Researcher: The target is UPF0102 protein UZ11_BCD004000653, from Bacteroidota.

Target sequence: MKSNRLIGEKGESIACQYLIEHGYTLLERNWTVGHKEIDIICKDDDLYVFVEVKTRKVLKQGLPEESISEQKIKSVTDAALIFLEDKKYKDIRFDVISIILKNESQFELLHIKDAFY

Starting nanobody: QVQLQESGGGLVAAGGSLRLSCAASGNDSSKYPMGWYRQAPGKERELVASIVSNGVTIYADSVKGRFTISRDNAKNTVYLAMASLKPEDTAVYYCAAYEFKYISRDTPLVRANLYWGQGTQVTVSS

In silico complex, binder last:
Amino acid sequence: MKSNRLIGEKGESIACQYLIEHGYTLLERNWTVGHKEIDIICKDDDLYVFVEVKTRKVLKQGLPEESISEQKIKSVTDAALIFLEDKKYKDIRFDVISIILKNESQFELLHIKDAFY
Amino acid sequence: QVQLQESGGGLVAAGGSLRLSCAASGNDSSKYPMGWYRQAPGKERELVASIVSNGVTIYADSVKGRFTISRDNAKNTVYLAMASLKPEDTAVYYCAAYEFKYISRDTPLVRANLYWGQGTQVTVSS
């Protein structure tokens, strides 16, 4: 009965809206290869950006303080390289968007650029 | 603050069409990204389609090719044209608008205020 997926889906929608509103080109949402998943793949001009979205409800945990595990970092970076196998690129970036769900109508978002590699 | 008023819901036979409208009012409402969500009985509210301030659109995979979101900035109104309707499209459809505001100059912390309409029922009969 844990609702982490449902919380994450609302957060991912907010993150996508934020990125597009701030000039990013959305390429993929919830992109999977095997058992690996990347929450959002987008571009900032010529830069491929792979985004992990972390979402929390204020009542449960306060701030989104969870770091991304080393296993998750490896999974996301491996998946990104697979995504890029047939593409020309010079630079990539891994970002985190942290979202706190205050209620059905209010969210706080922190976009942490270049958050891991 | 933003107020949203939906219209256009109703009962329609499978394969039919409907057009939903969402009129927005309030300060600066014309510049917010807007979209449509839906909530079927016993399910969580899910994104159907959205249109950001520069006109870029997003669709859920389940509605691609059948639904079209558009915006009339002069009327401050967002439309959802729904074609080839299926019984699984039955839901309450909610209009939403996103307000993004910076809270802190030192960290790019942004508040997302999500304004909701009251919802309009769409029922697709088989």

Modeller: Every structure and binding effect here is inferred by computation rather than measured.

Researcher: The first step makes the binder edits P33K in CDR1 and T107R in CDR3, numbered sequentially along the chain. What happens?

Modeller: P33 rests against target E21, while T107 only grazes target L110. The pair ranks lower than the start, which remains the reference. No reliable pose emerges, so the contacts cannot say which edit is responsible.

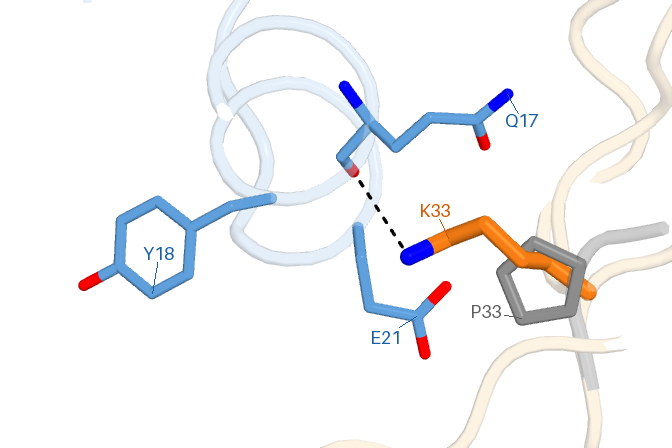
P33K near target Q17, Y18 and E21, with the old side chain gray, the new one orange and target residues blue. Throughout, dashed lines are the polar contacts of just the one model drawn; the description keeps to bonds found in a majority of the models.

Researcher: What about A112G in CDR3?

Modeller: A112 touches target F107 and shares a backbone hydrogen bond with it. The edit outperforms the start in silico and becomes the reference. Glycine keeps only the hydrogen bond, and binder F100 now reaches F107, though some contacts elsewhere go. Removing the methyl may let the two rings meet.

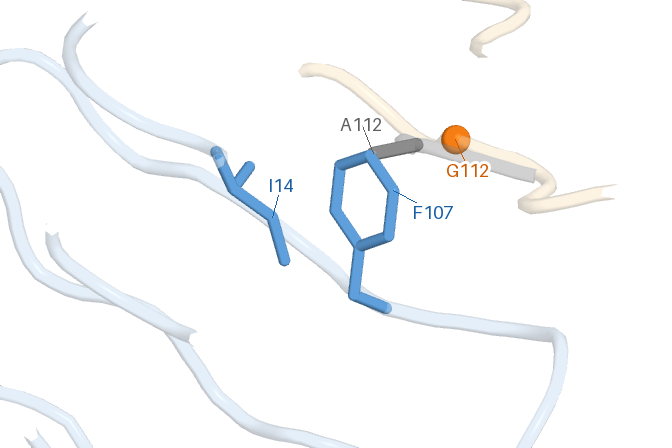
A112G beside target I14 and F107.

Researcher: And F100W, in the same loop?

Modeller: F100 lies against Q17 and Y18 on the target's helix and F107 on its strand. Tryptophan ranks about level, so the reference stands. The larger ring adds target I14, but binder Y98 and W116 lose hydrogen bonds, perhaps offsetting the gain.

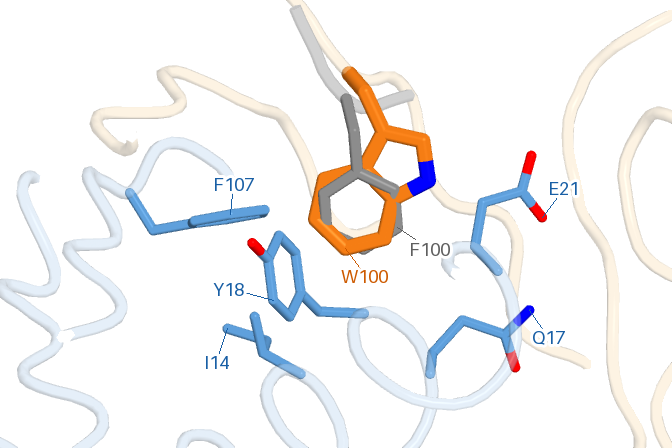
F100W among target I14, Q17, Y18, E21 and F107.

Researcher: How does S50I in CDR2 fare?

Modeller: S50 hydrogen-bonds to target Q17. Isoleucine ranks far lower and is dropped. Its pose is uncertain, but a bulky hydrocarbon cannot make that bond and may crowd the glutamine.

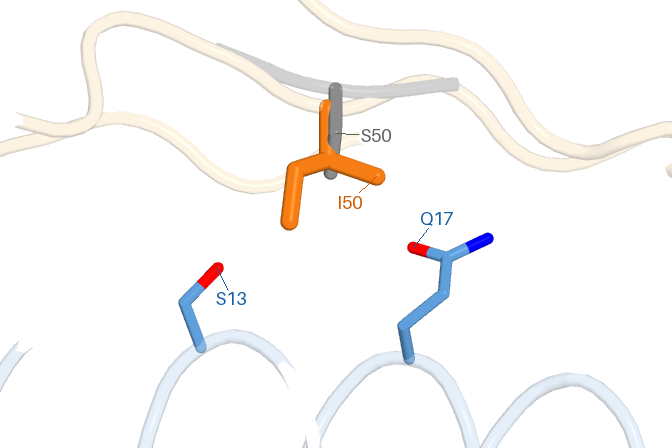
S50I near target S13 and Q17.

Researcher: What if P33N, Y98K, F100W and V110H come together?

Modeller: P33 touches target E21, and F100 spans helix and strand. Y98 bonds to target S13 and covers I14 and Q17, while V110 touches target Y18 and pairs backbones with L109. The combination underperforms in silico and is discarded. It has no dependable pose. Polar groups may suit this largely hydrophobic patch poorly, though no single edit can be blamed.

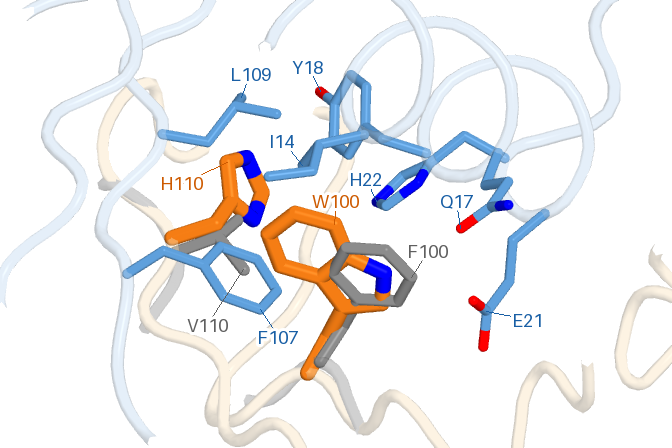
F100W and V110H with target I14, Q17, Y18, E21, H22, F107 and L109.

Researcher: And F100H alone?

Modeller: This replaces the ring touching target Q17, Y18 and F107. It ranks far lower, so phenylalanine stays. The binder cannot be placed confidently; histidine is probably too small and polar for this aromatic site.

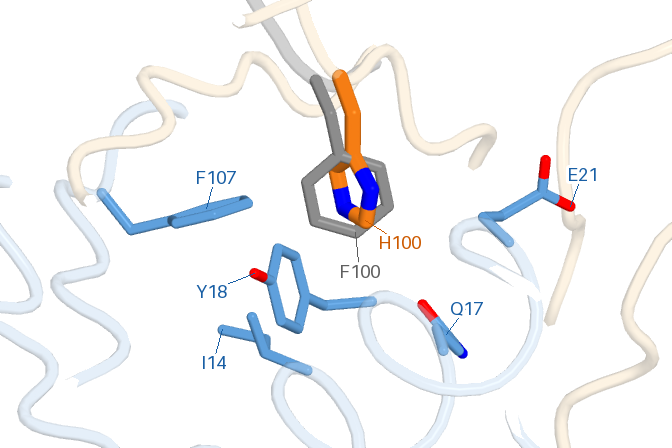
F100H among target I14, Q17, Y18, E21 and F107.

Researcher: The next step pairs E99R with G112S in CDR3. What follows?

Modeller: E99 just brushes target F107, to whose backbone G112 bonds. The pair underperforms heavily in silico and is set aside. There is no trustworthy pose. Serine may refill the space glycine opens, or the charge reversal may disturb the loop.

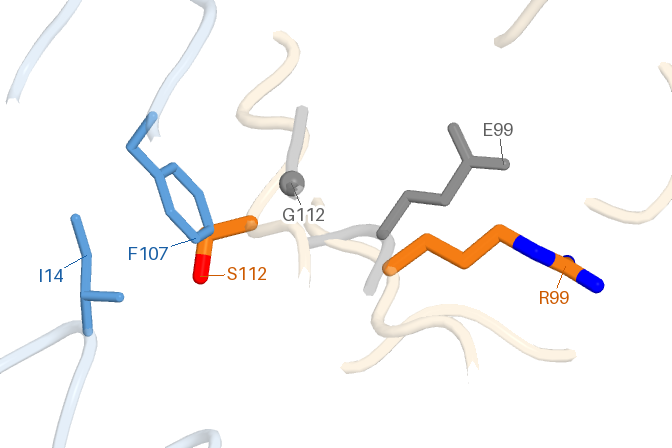
G112S and E99R, laid onto the earlier design's pose, near target I14 and F107.

Researcher: What does P108T in CDR3 do?

Modeller: P108 leans on target L110. Threonine ranks higher and is carried forward. It now touches target H111 and forms a backbone hydrogen bond with it. Unlike proline, threonine has a backbone NH and more freedom, which plausibly extends the pairing along the target's strand.

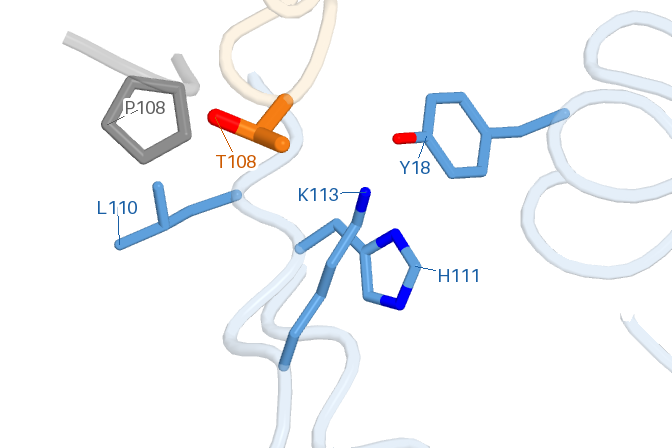
P108T with target Y18, L110, H111 and K113.

Researcher: How about Y98F with Y102N?

Modeller: Y98 bonds to target S13 and lies on I14 and Q17; Y102 touches target Y18 and H22. The ranking is essentially unchanged, and neither edit is kept. F98 retains the packing without the bond, while N102 trades packing for a hydrogen bond to H22. The ring at 98 may matter more than its hydroxyl.

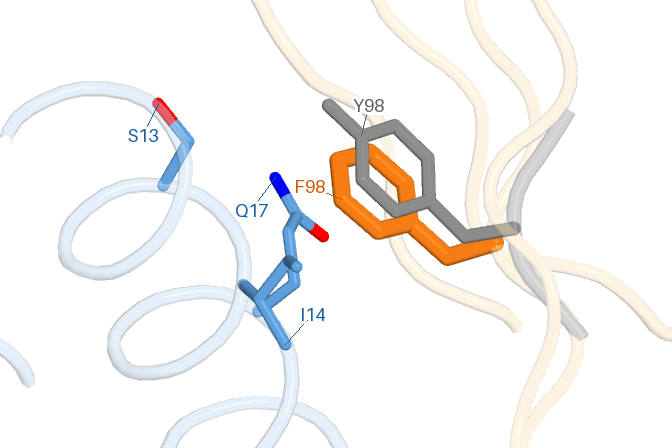
Y98F beside target S13, I14 and Q17.

Researcher: And L114V, further along CDR3?

Modeller: L114 touches target S105 and pairs with its backbone. Valine roughly ties with the reference, so leucine stays. The backbone bond persists and contact with target F107 appears, while binder Y98 loses its bond to target S13. These shifts may cancel.

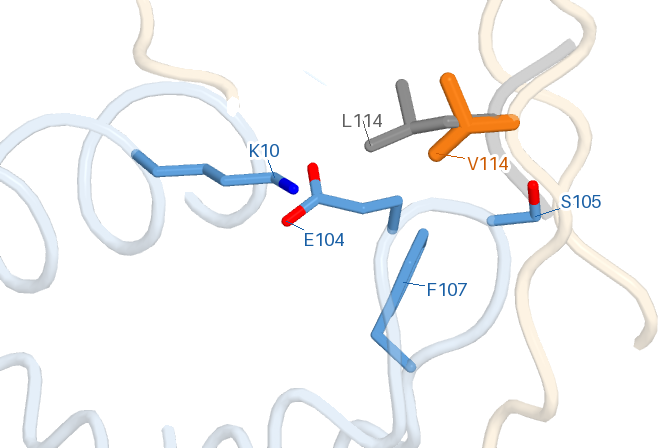
L114V near target K10, E104, S105 and F107.

Researcher: What comes of M34D in CDR1 with F100L?

Modeller: M34 hardly reaches target Q17, whereas F100 now contacts target Q17, Y18, E21 and F107. This variant ranks lower and is not retained. L100 keeps only Y18 and F107, and D34 remains marginal. Reduced helix coverage could explain it, as could a charge at a position that usually faces the nanobody's core.

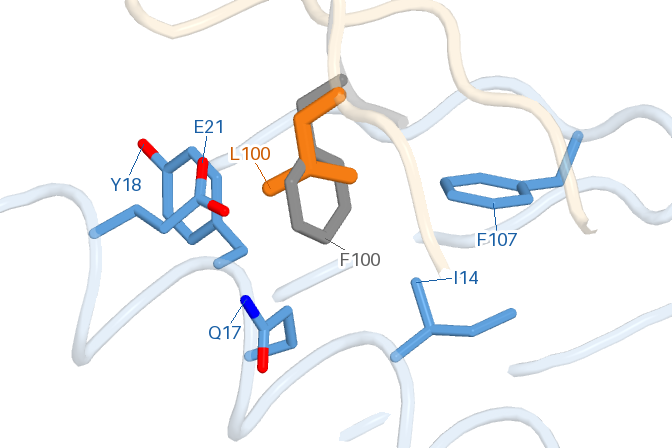
F100L among target I14, Q17, Y18, E21 and F107.

Researcher: Suppose F100W comes with R111S?

Modeller: F100 has those same contacts, and R111 forms a salt bridge with target E108. Together the edits outperform the reference in silico, and both are kept. W100 adds target I14, while S111 gives up the bridge and merely skims target F107. Broader packing may help, but tryptophan alone ties in the earlier background, so the gain could depend on binder S111 or T108.

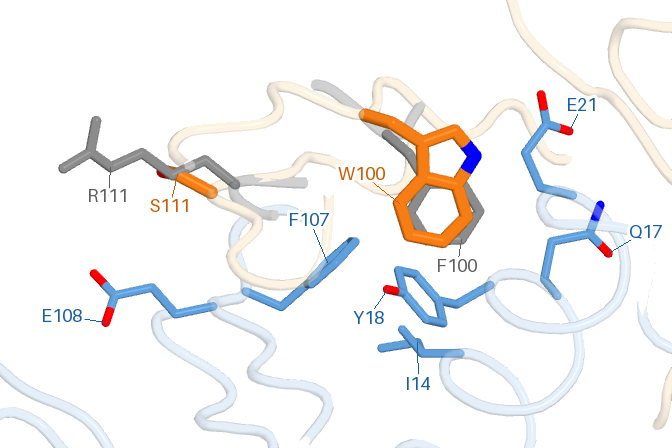
F100W and R111S with target I14, Q17, Y18, E21, F107 and E108.

Researcher: What about Y32M, P33T, I58E and T107E, spread across the CDRs?

Modeller: Y32 has no stable target contact, and P33 now only grazes target Q17 and E21. I58 sits on target I20, while T107 bonds to target Y18 and H22. The set ranks higher and becomes the reference. T33 lies against Q17 and hydrogen-bonds to E21, and binder Y102 gains a bond to H22. E58 and E107 keep their predecessors' contacts, and M32 still has none. The added polar bonds are a plausible cause, but no edit is isolated.

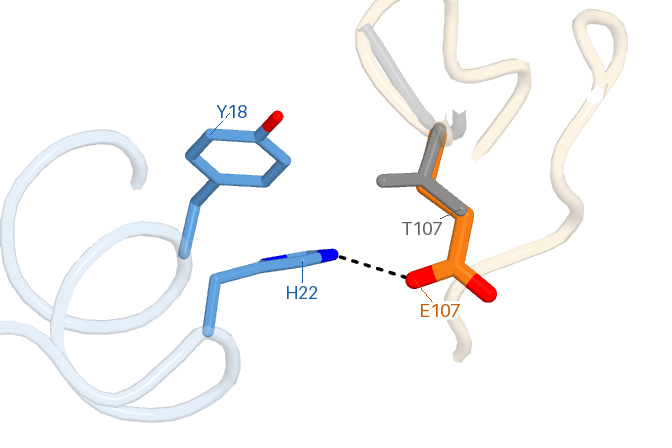
T107E beside target Y18 and H22.

Researcher: How does L114I compare?

Modeller: L114 holds its backbone bond to target S105. In silico, isoleucine underperforms, leaving the reference intact. It keeps that bond and adds packing against target S105 and F107, yet binder S53, Y102 and N113 lose hydrogen bonds. Its shape may shift the loop, although branching near the backbone is not a sufficient explanation, since valine ties.

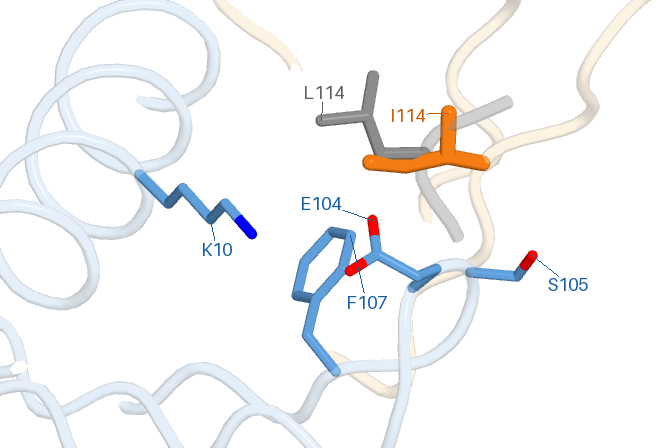
L114I near target K10, E104, S105 and F107.

Researcher: And S50T?

Modeller: S50 still bonds to target Q17. The two designs rank about equally, and serine stays. Threonine preserves the bond and also nestles against Q17. Set beside the isoleucine result, this suggests that a small hydroxyl-bearing residue is what matters.

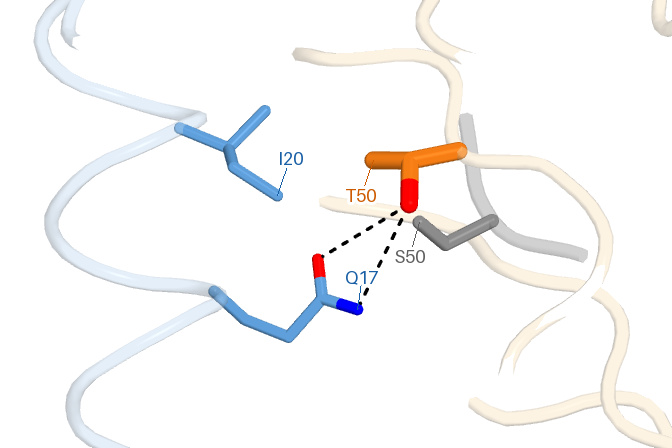
S50T with target Q17 and I20.

Researcher: What happens with E58T and W100L?

Modeller: E58 touches target I20, and W100 spans target I14, Q17, Y18, E21 and F107. The pair ranks far lower and is dropped. T58 scarcely reaches I20, and L100 makes no lasting contact. Losing the central ring is the likely cause, though leucine at 100 never appears as a lone edit.

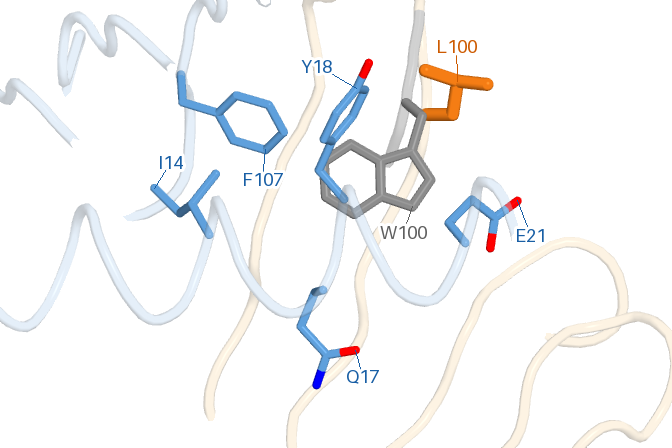
W100L among target I14, Q17, Y18, E21 and F107.

Researcher: And E99R with G112L?

Modeller: E99 still brushes target F107, and G112 pairs with its backbone. The variant underperforms by a wide margin in silico, so the reference holds. No convincing pose results. Leucine may crowd the space beside F107, but E99R accompanies both replacements of this glycine and could be responsible itself.

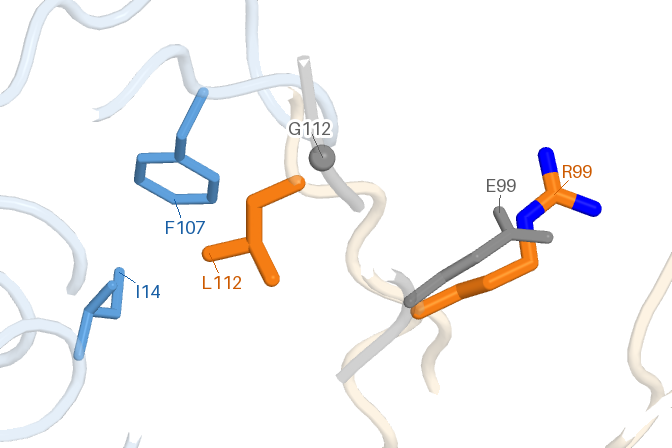
G112L and E99R near target I14 and F107.

Researcher: Which design is best overall?

Modeller: The one carrying Y32M, P33T, I58E, F100W, T107E, P108T, R111S and A112G. It ranks far higher than the start, with a confidently predicted interface.

Final sequence: QVQLQESGGGLVAAGGSLRLSCAASGNDSSKMTMGWYRQAPGKERELVASIVSNGVTEYADSVKGRFTISRDNAKNTVYLAMASLKPEDTAVYYCAAYEWKYISRDETLVSGNLYWGQGTQVTVSS

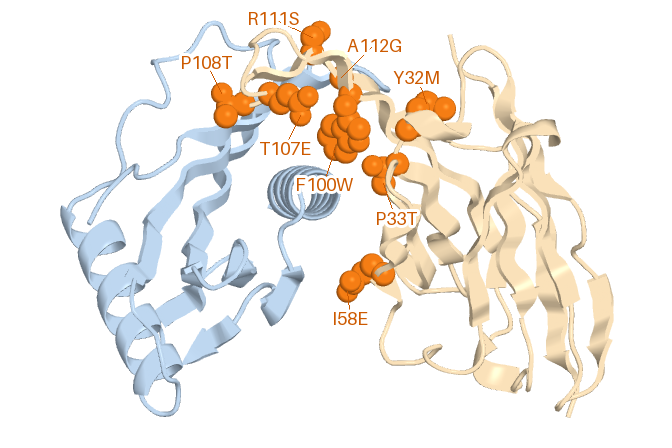
The whole final complex, with the target pale blue, the binder pale orange and side chains that differ from the start as orange spheres.

Researcher: So what does this target want from a binder?

Modeller: The predictions favor gripping its helix and the neighbouring strand together. At the centre, binder position 100 suits a large hydrophobic aromatic, with tryptophan reaching target I14, Q17, Y18, E21 and F107. A ring at binder 98 also covers I14 and Q17.

Along the strand, they favor backbone pairing: binder T108, V110, G112 and L114 bond to target H111, L109, F107 and S105, respectively. Threonine over proline at 108 and glycine over alanine at 112 are the gains traceable to single edits. The salt bridge from binder 111 appears dispensable.

Along the helix, they favor small hydroxyl residues, with serine or threonine at binder 50 for target Q17, and binder T33 and S53 for target E21. Binder V52 and E58 cover target I20, while binder Y102 and E107 bond to target H22.

The predictions argue against histidine at binder 100 and isoleucine at 50 or 114. Less certainly, because the edits come in combinations, they disfavor leucine at 100 and larger residues at 112 alongside arginine at 99. Extra packing at one position is not enough by itself, as it can come with lost hydrogen bonds elsewhere.